Antibody Fv design against a bacterial glutathione peroxidase

A tyrosine set among leucines, valines and an isoleucine marked this site on a bacterial glutathione peroxidase, with polar loops running alongside. The sequence used may be one domain of the enzyme.

Target: MTDVLPDRLCVDPDSPFHDADVLAKGIGVRFKGEEKTNVEEYCVSEGWVRLAVGNRVDRRGKALTVKLQGPVEPYVKGE

Starting Fv: VH: EVQLVESGGGLVQPDGSLRLSCAVSGYSFYDYYGINWIRQTPGKGLEWVASVYLDGTTYYNPSVKGRITISRDGSKNTFYLQMNSLRAEDTAVYYCAKLVRGMGQEYFDVWGQGTLVTVSS VL: DIQLTQSPSSLSASVGDRVTITCRASKSIRKDGINYLNWYQQKPGRAPKLLIYAASILESGVPSRFSGSGSGTHFTLTISSLQPEDFATYYCQQAYSLPYTFGQGTKVEIK

Predicted structure:
Amino acid sequence: MTDVLPDRLCVDPDSPFHDADVLAKGIGVRFKGEEKTNVEEYCVSEGWVRLAVGNRVDRRGKALTVKLQGPVEPYVKGE
Amino acid sequence: EVQLVESGGGLVQPDGSLRLSCAVSGYSFYDYYGINWIRQTPGKGLEWVASVYLDGTTYYNPSVKGRITISRDGSKNTFYLQMNSLRAEDTAVYYCAKLVRGMGQEYFDVWGQGTLVTVSS
Amino acid sequence: DIQLTQSPSSLSASVGDRVTITCRASKSIRKDGINYLNWYQQKPGRAPKLLIYAASILESGVPSRFSGSGSGTHFTLTISSLQPEDFATYYCQQAYSLPYTFGQGTKVEIK
């Protein structure tokens, strides 16, 4: 359960922070000590997550998100 | 611990109406991607019925379009399935389930106990 | 719509047996390296319970005798040594696109 995870990870395949191999491991995210289940992107060093809020998209076809500031801890689920 | 509890099932006449409720506890506003209704008929298995997402958008299985409405109350802790023009094929156990989406995954992690709807013929 | 077909529809097995259940999708449910295939267990009178998501990842608290594998259109759920509490019906489910769809189920019965 202790793989080194990237500082920033995004589910959008067009993002420079996308990493399909890491995502396929099954990544969970704790935010302010609580598990969050709708995370689209996180950044540990900057202390934020982007949460999907619905199935709607912006003008580029990307998920609409809200950004929340706070401590972030990614982890590998199931291993 | 997240818990979902359905209620409102019962016996209803064909072409009748019924409103199911799903009470959700143990989560914050941003702990879910969507609340879904999934029904199970004896011998037919599981069928997804409807979704409502954090931003209030809704989606429906084409098989129920125009007869069923999913909604939520202002507290965002209770979700409803309004069913109109009920038919014998709507007889099923109705579950509400929490949809998880994040980091490239999408699944139903928590389900309620189910509530039985019987449409007499 | 994406159809999921499970095999077998039912089976009888003894405690300690290795059990394998398959799920075939009518088209690929793999996107960007992720297989959108989940497995659920359901006991009579109970709600389904998530076992495996993304084809191969065990949900927290699921015993390690359960495993999932496969990609694209062909997936398997394996129980390495069947226990008394594993007699149940198992469903696969795709989350690739709406409408979400389920396999028809595989009933695992005591021999």

All structures and outcomes here came from prediction, and no affinity was measured. Numbering is sequential along each chain rather than by an antibody scheme. Binder residues and changes carry VH or VL, and all other residues belong to the target. Each variant was built on the current lead, initially the starting Fv, and compared with it.

The first variant combined VH D55N and VH V100Y. In CDR-H2, VH Asp55 had lain against Val53 and Gly54 and formed a salt bridge with Arg56, while VH Val100 in CDR-H3 touched Thr37. Computed binding stayed about level, and neither change was kept. The asparagine contacted only Val53, and the tyrosine added a hydrogen bond to Glu35. Either the salt bridge mattered little or the new bond offset its loss.

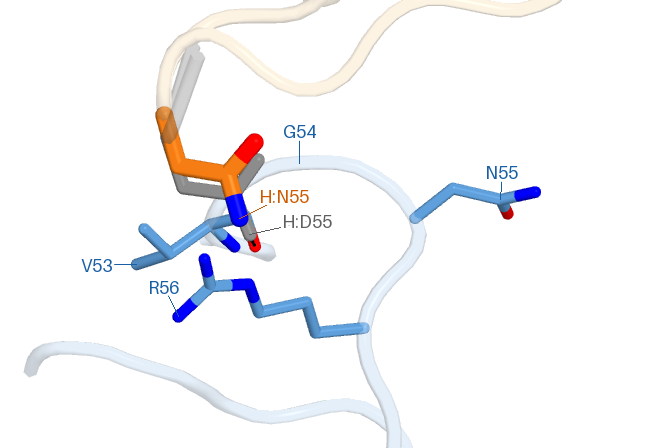
VH D55N near target Val53, Gly54, Asn55 and Arg56, with the old side chain gray, the new one orange and the target blue. Here and below, any dashes link polar atoms that lie close in one sampled model; only those that persist from model to model count as bonds in the text.

VH Y30L and VH Y53F replaced tyrosines that had rested on Leu51 (from CDR-H1) and on Gly54 and Asn55 (from CDR-H2), respectively. The modelled interface was essentially unchanged, so the current lead stood. Both replacements kept those contacts, suggesting that neither hydroxyl was needed.

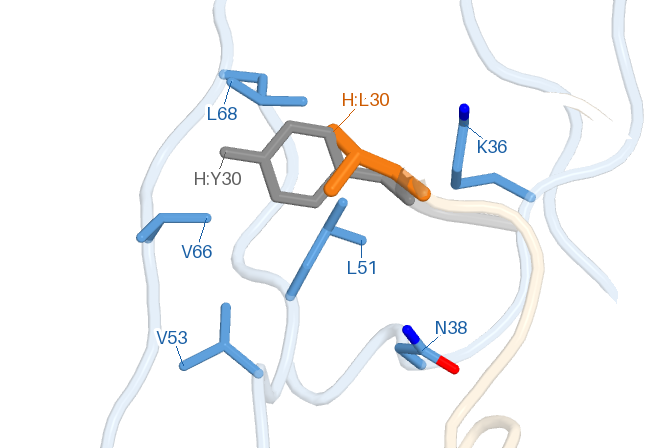
VH Y30L with target Leu51, Val53, Val66 and Leu68.

Further along CDR-H2, VH T57I and VH Y59Q altered residues lying against Arg56 and Asn55, respectively. The pair made no real difference to computed binding and was dropped. The isoleucine still met Arg56, but the glutamine only grazed Asn55, so the aromatic ring appeared dispensable.

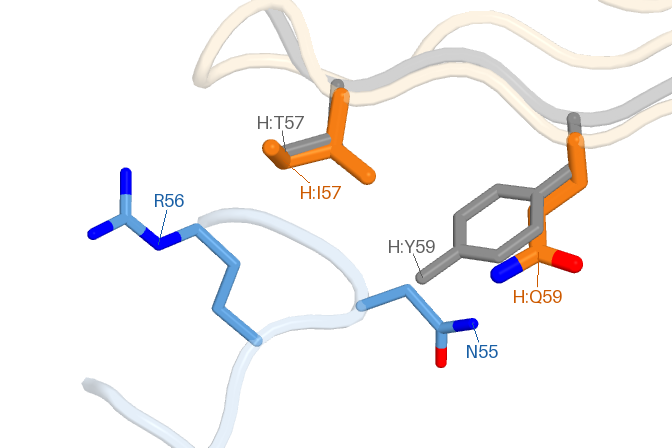
VH T57I and VH Y59Q beside target Asn55 and Arg56.

VH D55N, removing the charge paired with Arg56, was then combined with VL Y53F, at a framework tyrosine touching Lys77. Computed binding held steady, and the current lead remained. The phenylalanine preserved the Lys77 contact. The salt bridge disappeared with no new bond to replace it, which suggested that it contributed little.

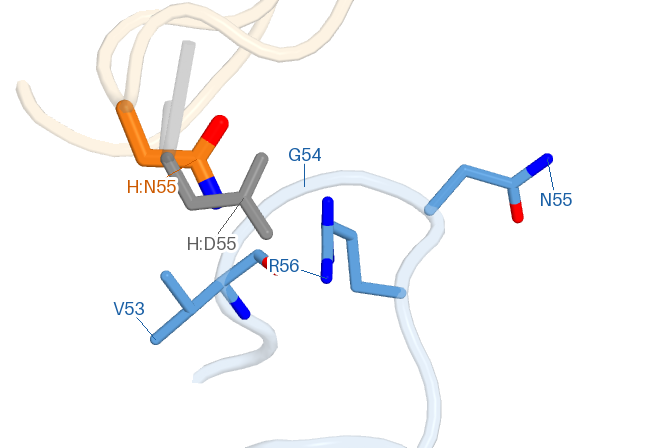
VH D55N beside target Val53 to Arg56.

VH E106K reversed the charge of a CDR-H3 residue that had no stable contact with the target. The modelled interface improved, and this variant became the current lead. The lysine made no lasting contact either. Elsewhere, VH Tyr30 reached Leu68, VL Ile57 met Gly26, and a backbone bond between VH Gly102 and Thr37 appeared as one between VH Arg101 and Asn38 vanished. The effect was probably indirect, through loop shape or electrostatics.

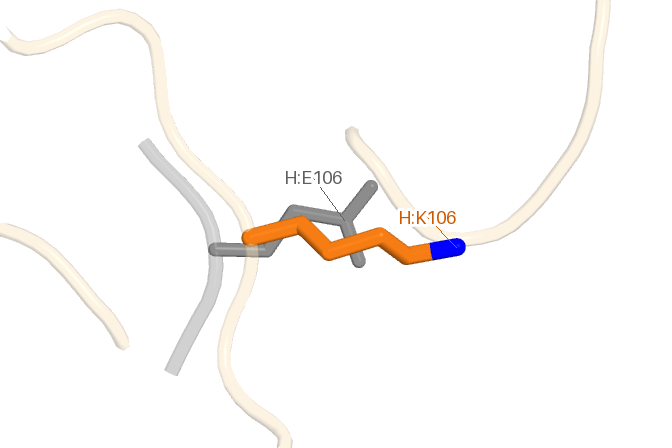
VH E106K, with no target residue close enough to be drawn.

Next came VH F29Y and VH L54V. VH Phe29 had only brushed Lys36, while VH Leu54 packed against Val53 and shared a backbone hydrogen bond with it. Computed binding went down, and both changes were discarded. The tyrosine had no stable contact, the valine lost the backbone bond, and CDR-H3 lost backbone bonds to Thr37. Either change might have shifted the loops.

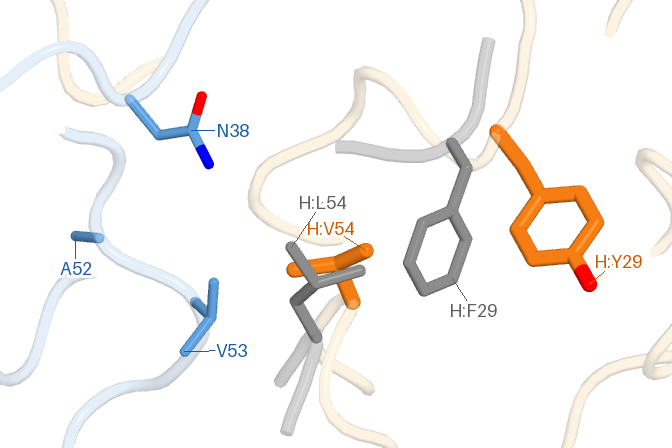
VH L54V and VH F29Y with target Asn38, Ala52 and Val53.

VH Y30R and VH G104K introduced positive charges. VH Tyr30 now lay on Leu51, Val53, Val66 and Leu68, and VH Gly104 skimmed Val11, Val39 and Glu40. The modelled interface deteriorated, leaving the current lead in place. The arginine left the hydrophobic patch, the lysine barely reached Val11 and Leu23, and VH Met103 lost its backbone bond to Val39. Charges plausibly suited neither nonpolar surface, and replacing the glycine may have strained CDR-H3.

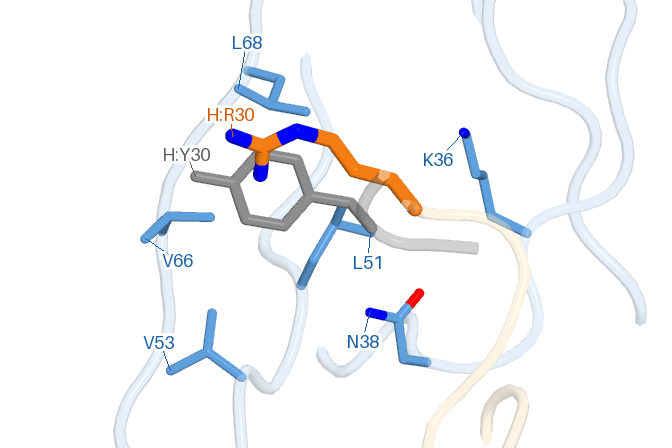
VH Y30R with target Lys36, Asn38, Leu51, Val53, Val66 and Leu68.

VH Q105L was paired with VL G33K. The CDR-H3 glutamine had been in faint contact with Leu23, and the CDR-L1 glycine had no regular partner. Computed binding went up, and both changes entered the current lead. VH Leu105 settled against Gly26 and Lys77, while VL Lys33 lay on Ala20 and Asp21 and formed a salt bridge with the latter. Added packing and charge pairing could both have helped, although their shares were not separated.

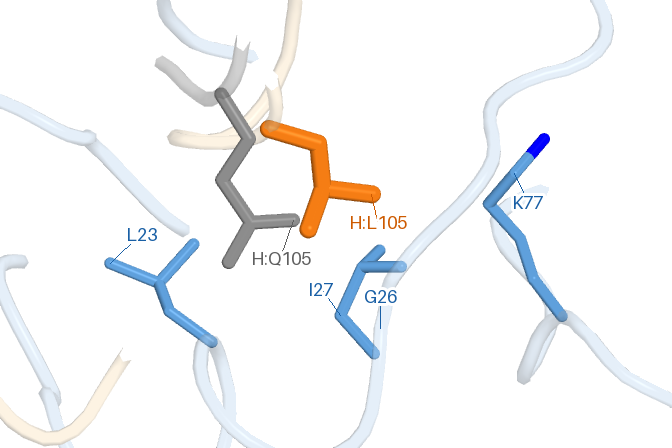
VH Q105L among target Leu23, Gly26, Ile27 and Lys77.

VH Y53F returned alongside VH Y59D. Both tyrosines had touched Asn55, and VH Tyr59 also hydrogen-bonded to it. The result was an improved modelled interface and a new current lead. VH Phe53 covered Gly54 and Asn55, VH Asp59 kept a hydrogen bond to Asn55, and VH Thr57 gained one to its backbone. A short polar side chain may have let CDR-H2 seat better. VH Y53F had appeared earlier without benefit, but in a different background, so the credit stayed with the pair.

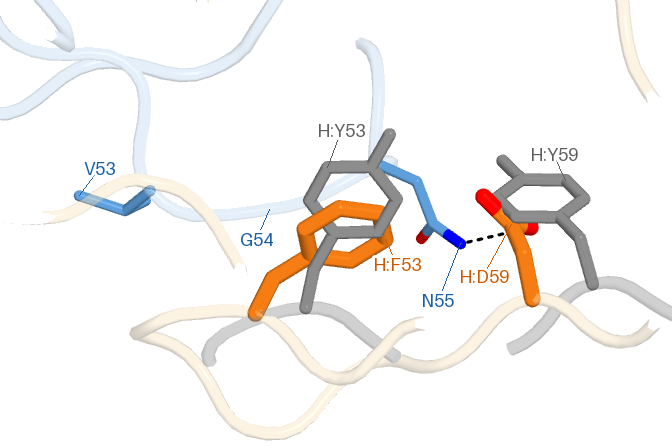
VH Y53F and VH Y59D beside target Val53, Gly54 and Asn55.

VH L105H and VL K33L replaced the leucine on Gly26 and Lys77 and the lysine paired with Asp21. Computed binding fell, and the earlier residues were retained. The histidine traded its packing for a hydrogen bond to the Leu23 backbone, and VL Leu33 touched only Ala20. Losing the nonpolar contact, the salt bridge or both was the likely cost.

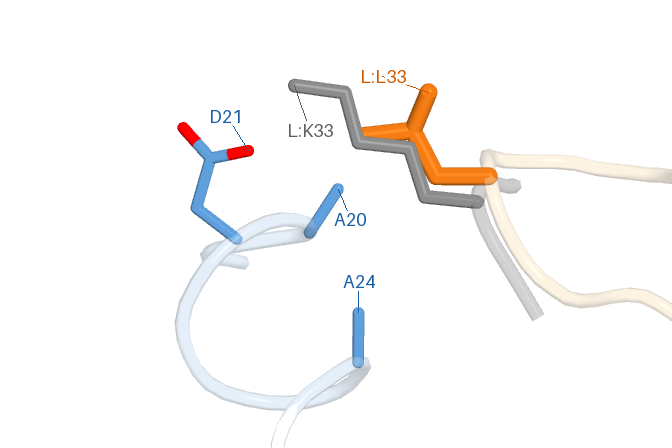
VL K33L near target Ala20, Asp21 and Ala24.

VH T57S removed a methyl group from a threonine that hydrogen-bonded to Asn55 and touched Arg56. With computed binding much the same, the change was not adopted. Serine reproduced all these contacts, so the methyl seemed unimportant.

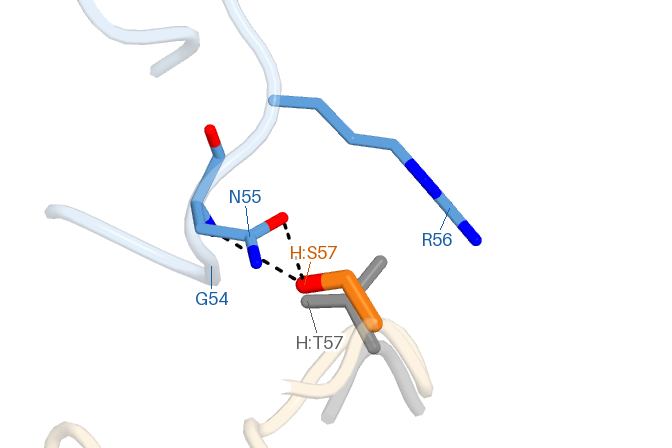
VH T57S beside target Gly54, Asn55 and Arg56.

In the variant with VH Y30W and VH D55A, the replaced tyrosine had by then only grazed Lys36, Asn38 and Leu51, and the aspartate had packing and backbone contacts with Val53. The modelled interface worsened, and the pair was set aside. The tryptophan covered Leu51, Val66 and Leu68, and the alanine kept the Val53 contacts, but VH Thr57 lost its bond to the Asn55 backbone and VH Arg101 left Ala52. Ring bulk or the loss of a polar group supporting CDR-H2 might have been responsible.

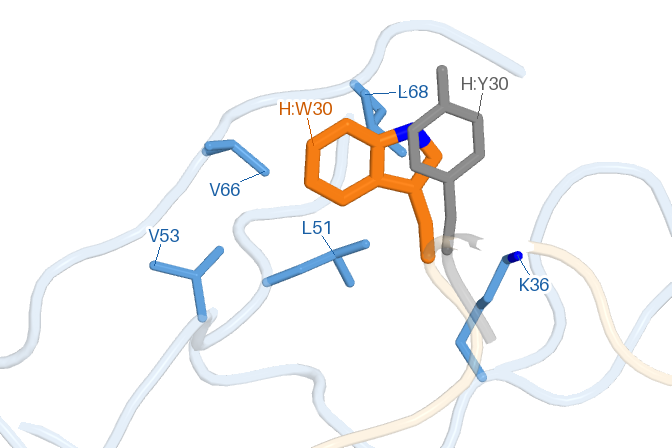
VH Y30W with target Lys36, Leu51, Val53, Val66 and Leu68.

VH Y32R, at a CDR-H1 residue whose backbone bonded to Asn38, was combined with VH T57S, at the threonine facing Asn55 and Arg56. Computed binding hardly moved, and the current lead stayed. The serine again kept its contacts, while the arginine barely met Asn38. VH Asp31 lost its bond to Thr37 and VH Asp55 regained the Arg56 salt bridge, so gains and losses may have cancelled.

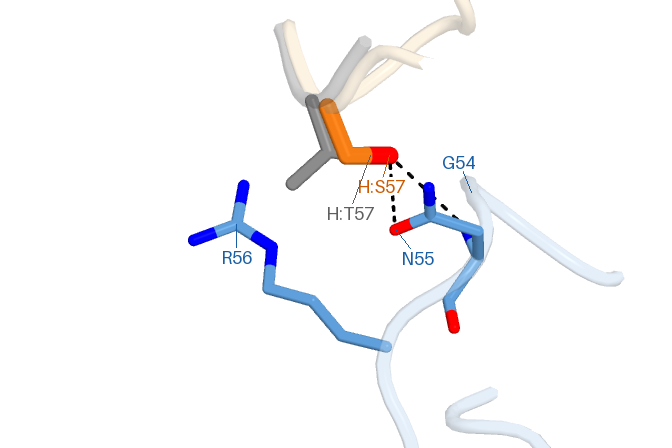
VH T57S next to target Gly54, Asn55 and Arg56.

VH V100N and VH R101S changed neighbours that both contacted Thr37, with the arginine also touching Ala52 and forming a salt bridge with Glu40. The modelled interface came out about equal, and neither change was carried forward. The asparagine still touched Thr37, and the serine kept only the backbone bond to it. This stretch apparently relied more on its main chain than on the salt bridge.

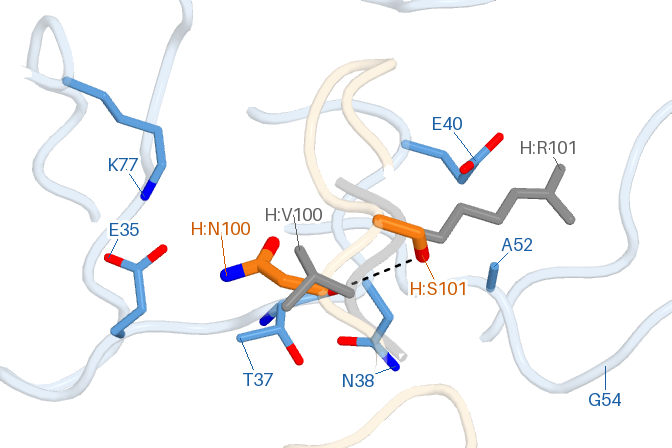
VH R101S and VH V100N with target Thr37, Asn38, Glu40 and Ala52.

VH M103V altered the CDR-H3 methionine that lay among Leu9, Leu23, Ile27, Val29, Val39 and Tyr42 and shared a backbone bond with Val39. Computed binding went down, so methionine stayed. Valine picked up Val11 but lost Leu9, Val29, Tyr42 and the backbone bond. The short, branched side chain probably could not fill the pocket.

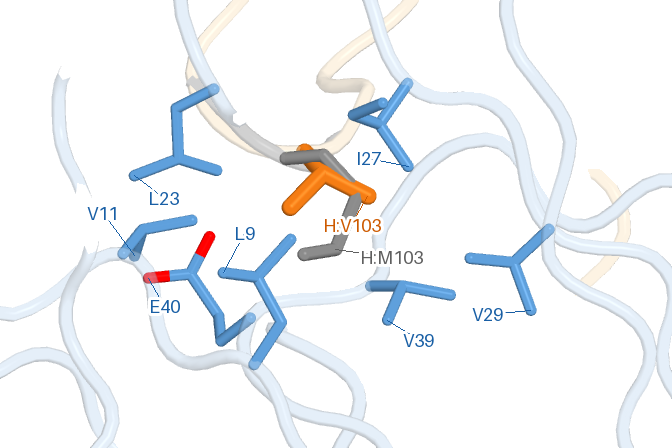
VH M103V among target Leu9, Val11, Leu23, Ile27, Val29 and Val39.

VH L54I and VL D32T changed the leucine on Val53 and a CDR-L1 aspartate hydrogen-bonded to His18. No clear shift in computed binding followed, and the current lead was kept. The threonine only brushed Pro13, suggesting that the His18 bond was minor. Isoleucine retained both packing and the backbone bond, so branching alone was unlikely to explain the earlier result with valine.

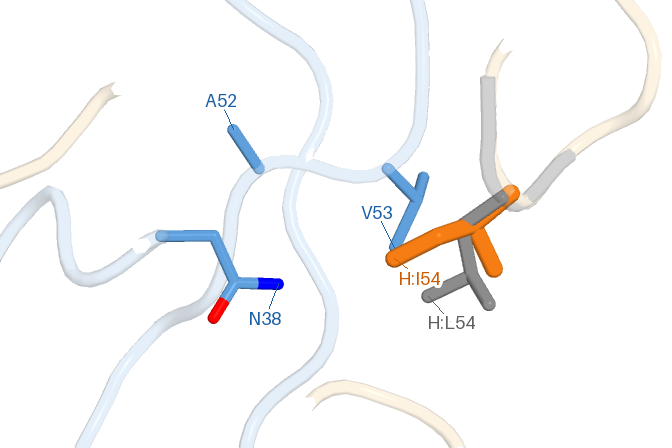
VH L54I near target Asn38, Ala52 and Val53.

VH D31Q neutralized a CDR-H1 aspartate that formed a salt bridge with Lys36, sat near Glu34 and bonded to Thr37 through its backbone. The modelled interface was comparable, and the change was left out. Only the Thr37 bond remained, so lost attraction may have been balanced by relief from repulsion.

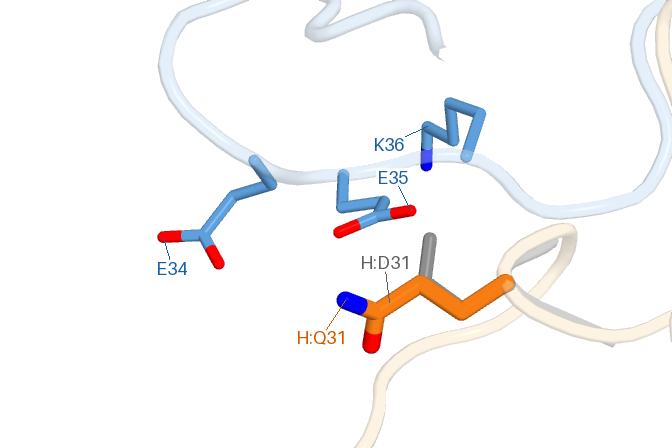
VH D31Q beside target Glu34, Glu35 and Lys36.

VH Y107D replaced a CDR-H3 tyrosine in marginal contact with Lys77. Computed binding dropped, and the tyrosine was retained. The aspartate formed no stable contact, even with that lysine. The contacts did not explain the drop, although the ring may have supported the loop.

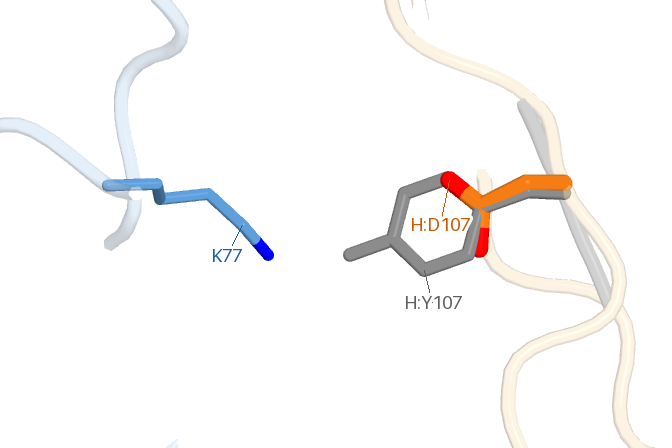
VH Y107D near target Lys77.

The best design carried VH Y53F, Y59D, Q105L and E106K together with VL G33K. Its modelled interface was far better than that of the starting Fv and was predicted with confidence.

Final Fv: VH: EVQLVESGGGLVQPDGSLRLSCAVSGYSFYDYYGINWIRQTPGKGLEWVASVFLDGTTDYNPSVKGRITISRDGSKNTFYLQMNSLRAEDTAVYYCAKLVRGMGLKYFDVWGQGTLVTVSS VL: DIQLTQSPSSLSASVGDRVTITCRASKSIRKDKINYLNWYQQKPGRAPKLLIYAASILESGVPSRFSGSGSGTHFTLTISSLQPEDFATYYCQQAYSLPYTFGQGTKVEIK

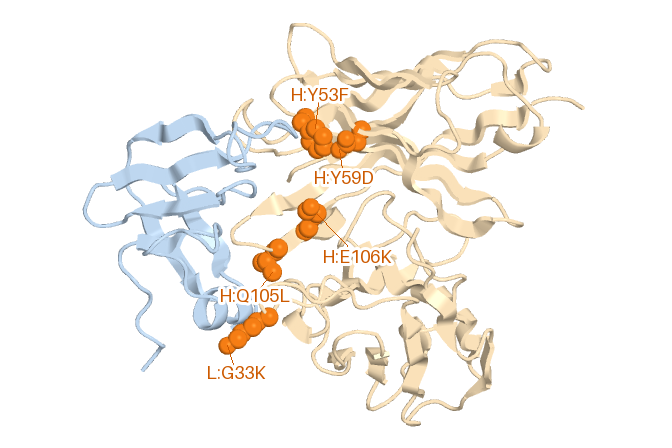
The whole final complex, with the target pale blue, the binder pale orange and side chains differing from the start as orange spheres.

Overall, the predictions favored a long, flexible hydrophobic side chain at VH 103, reaching into the pocket around Leu23, Val39 and Tyr42, with backbone bonds to Thr37, Val39 and Val53. Around Gly54 and Asn55, they favored an aromatic ring at VH 53 together with a short hydrogen-bond acceptor at VH 59, and accepted leucine or isoleucine at VH 54 and threonine or serine at VH 57. They also preferred leucine at VH 105 together with a lysine at VL 33 facing Asp21, and lysine over glutamate at VH 106. Salt bridges to Lys36, Glu40 and Arg56 looked optional. The clearest things to avoid were valine at VH 103 and aspartate at VH 107. Arginine or tryptophan at VH 30, lysine at VH 104, tyrosine at VH 29, valine at VH 54 and alanine at VH 55 also accompanied lower computed binding, but each was tested only in a pair.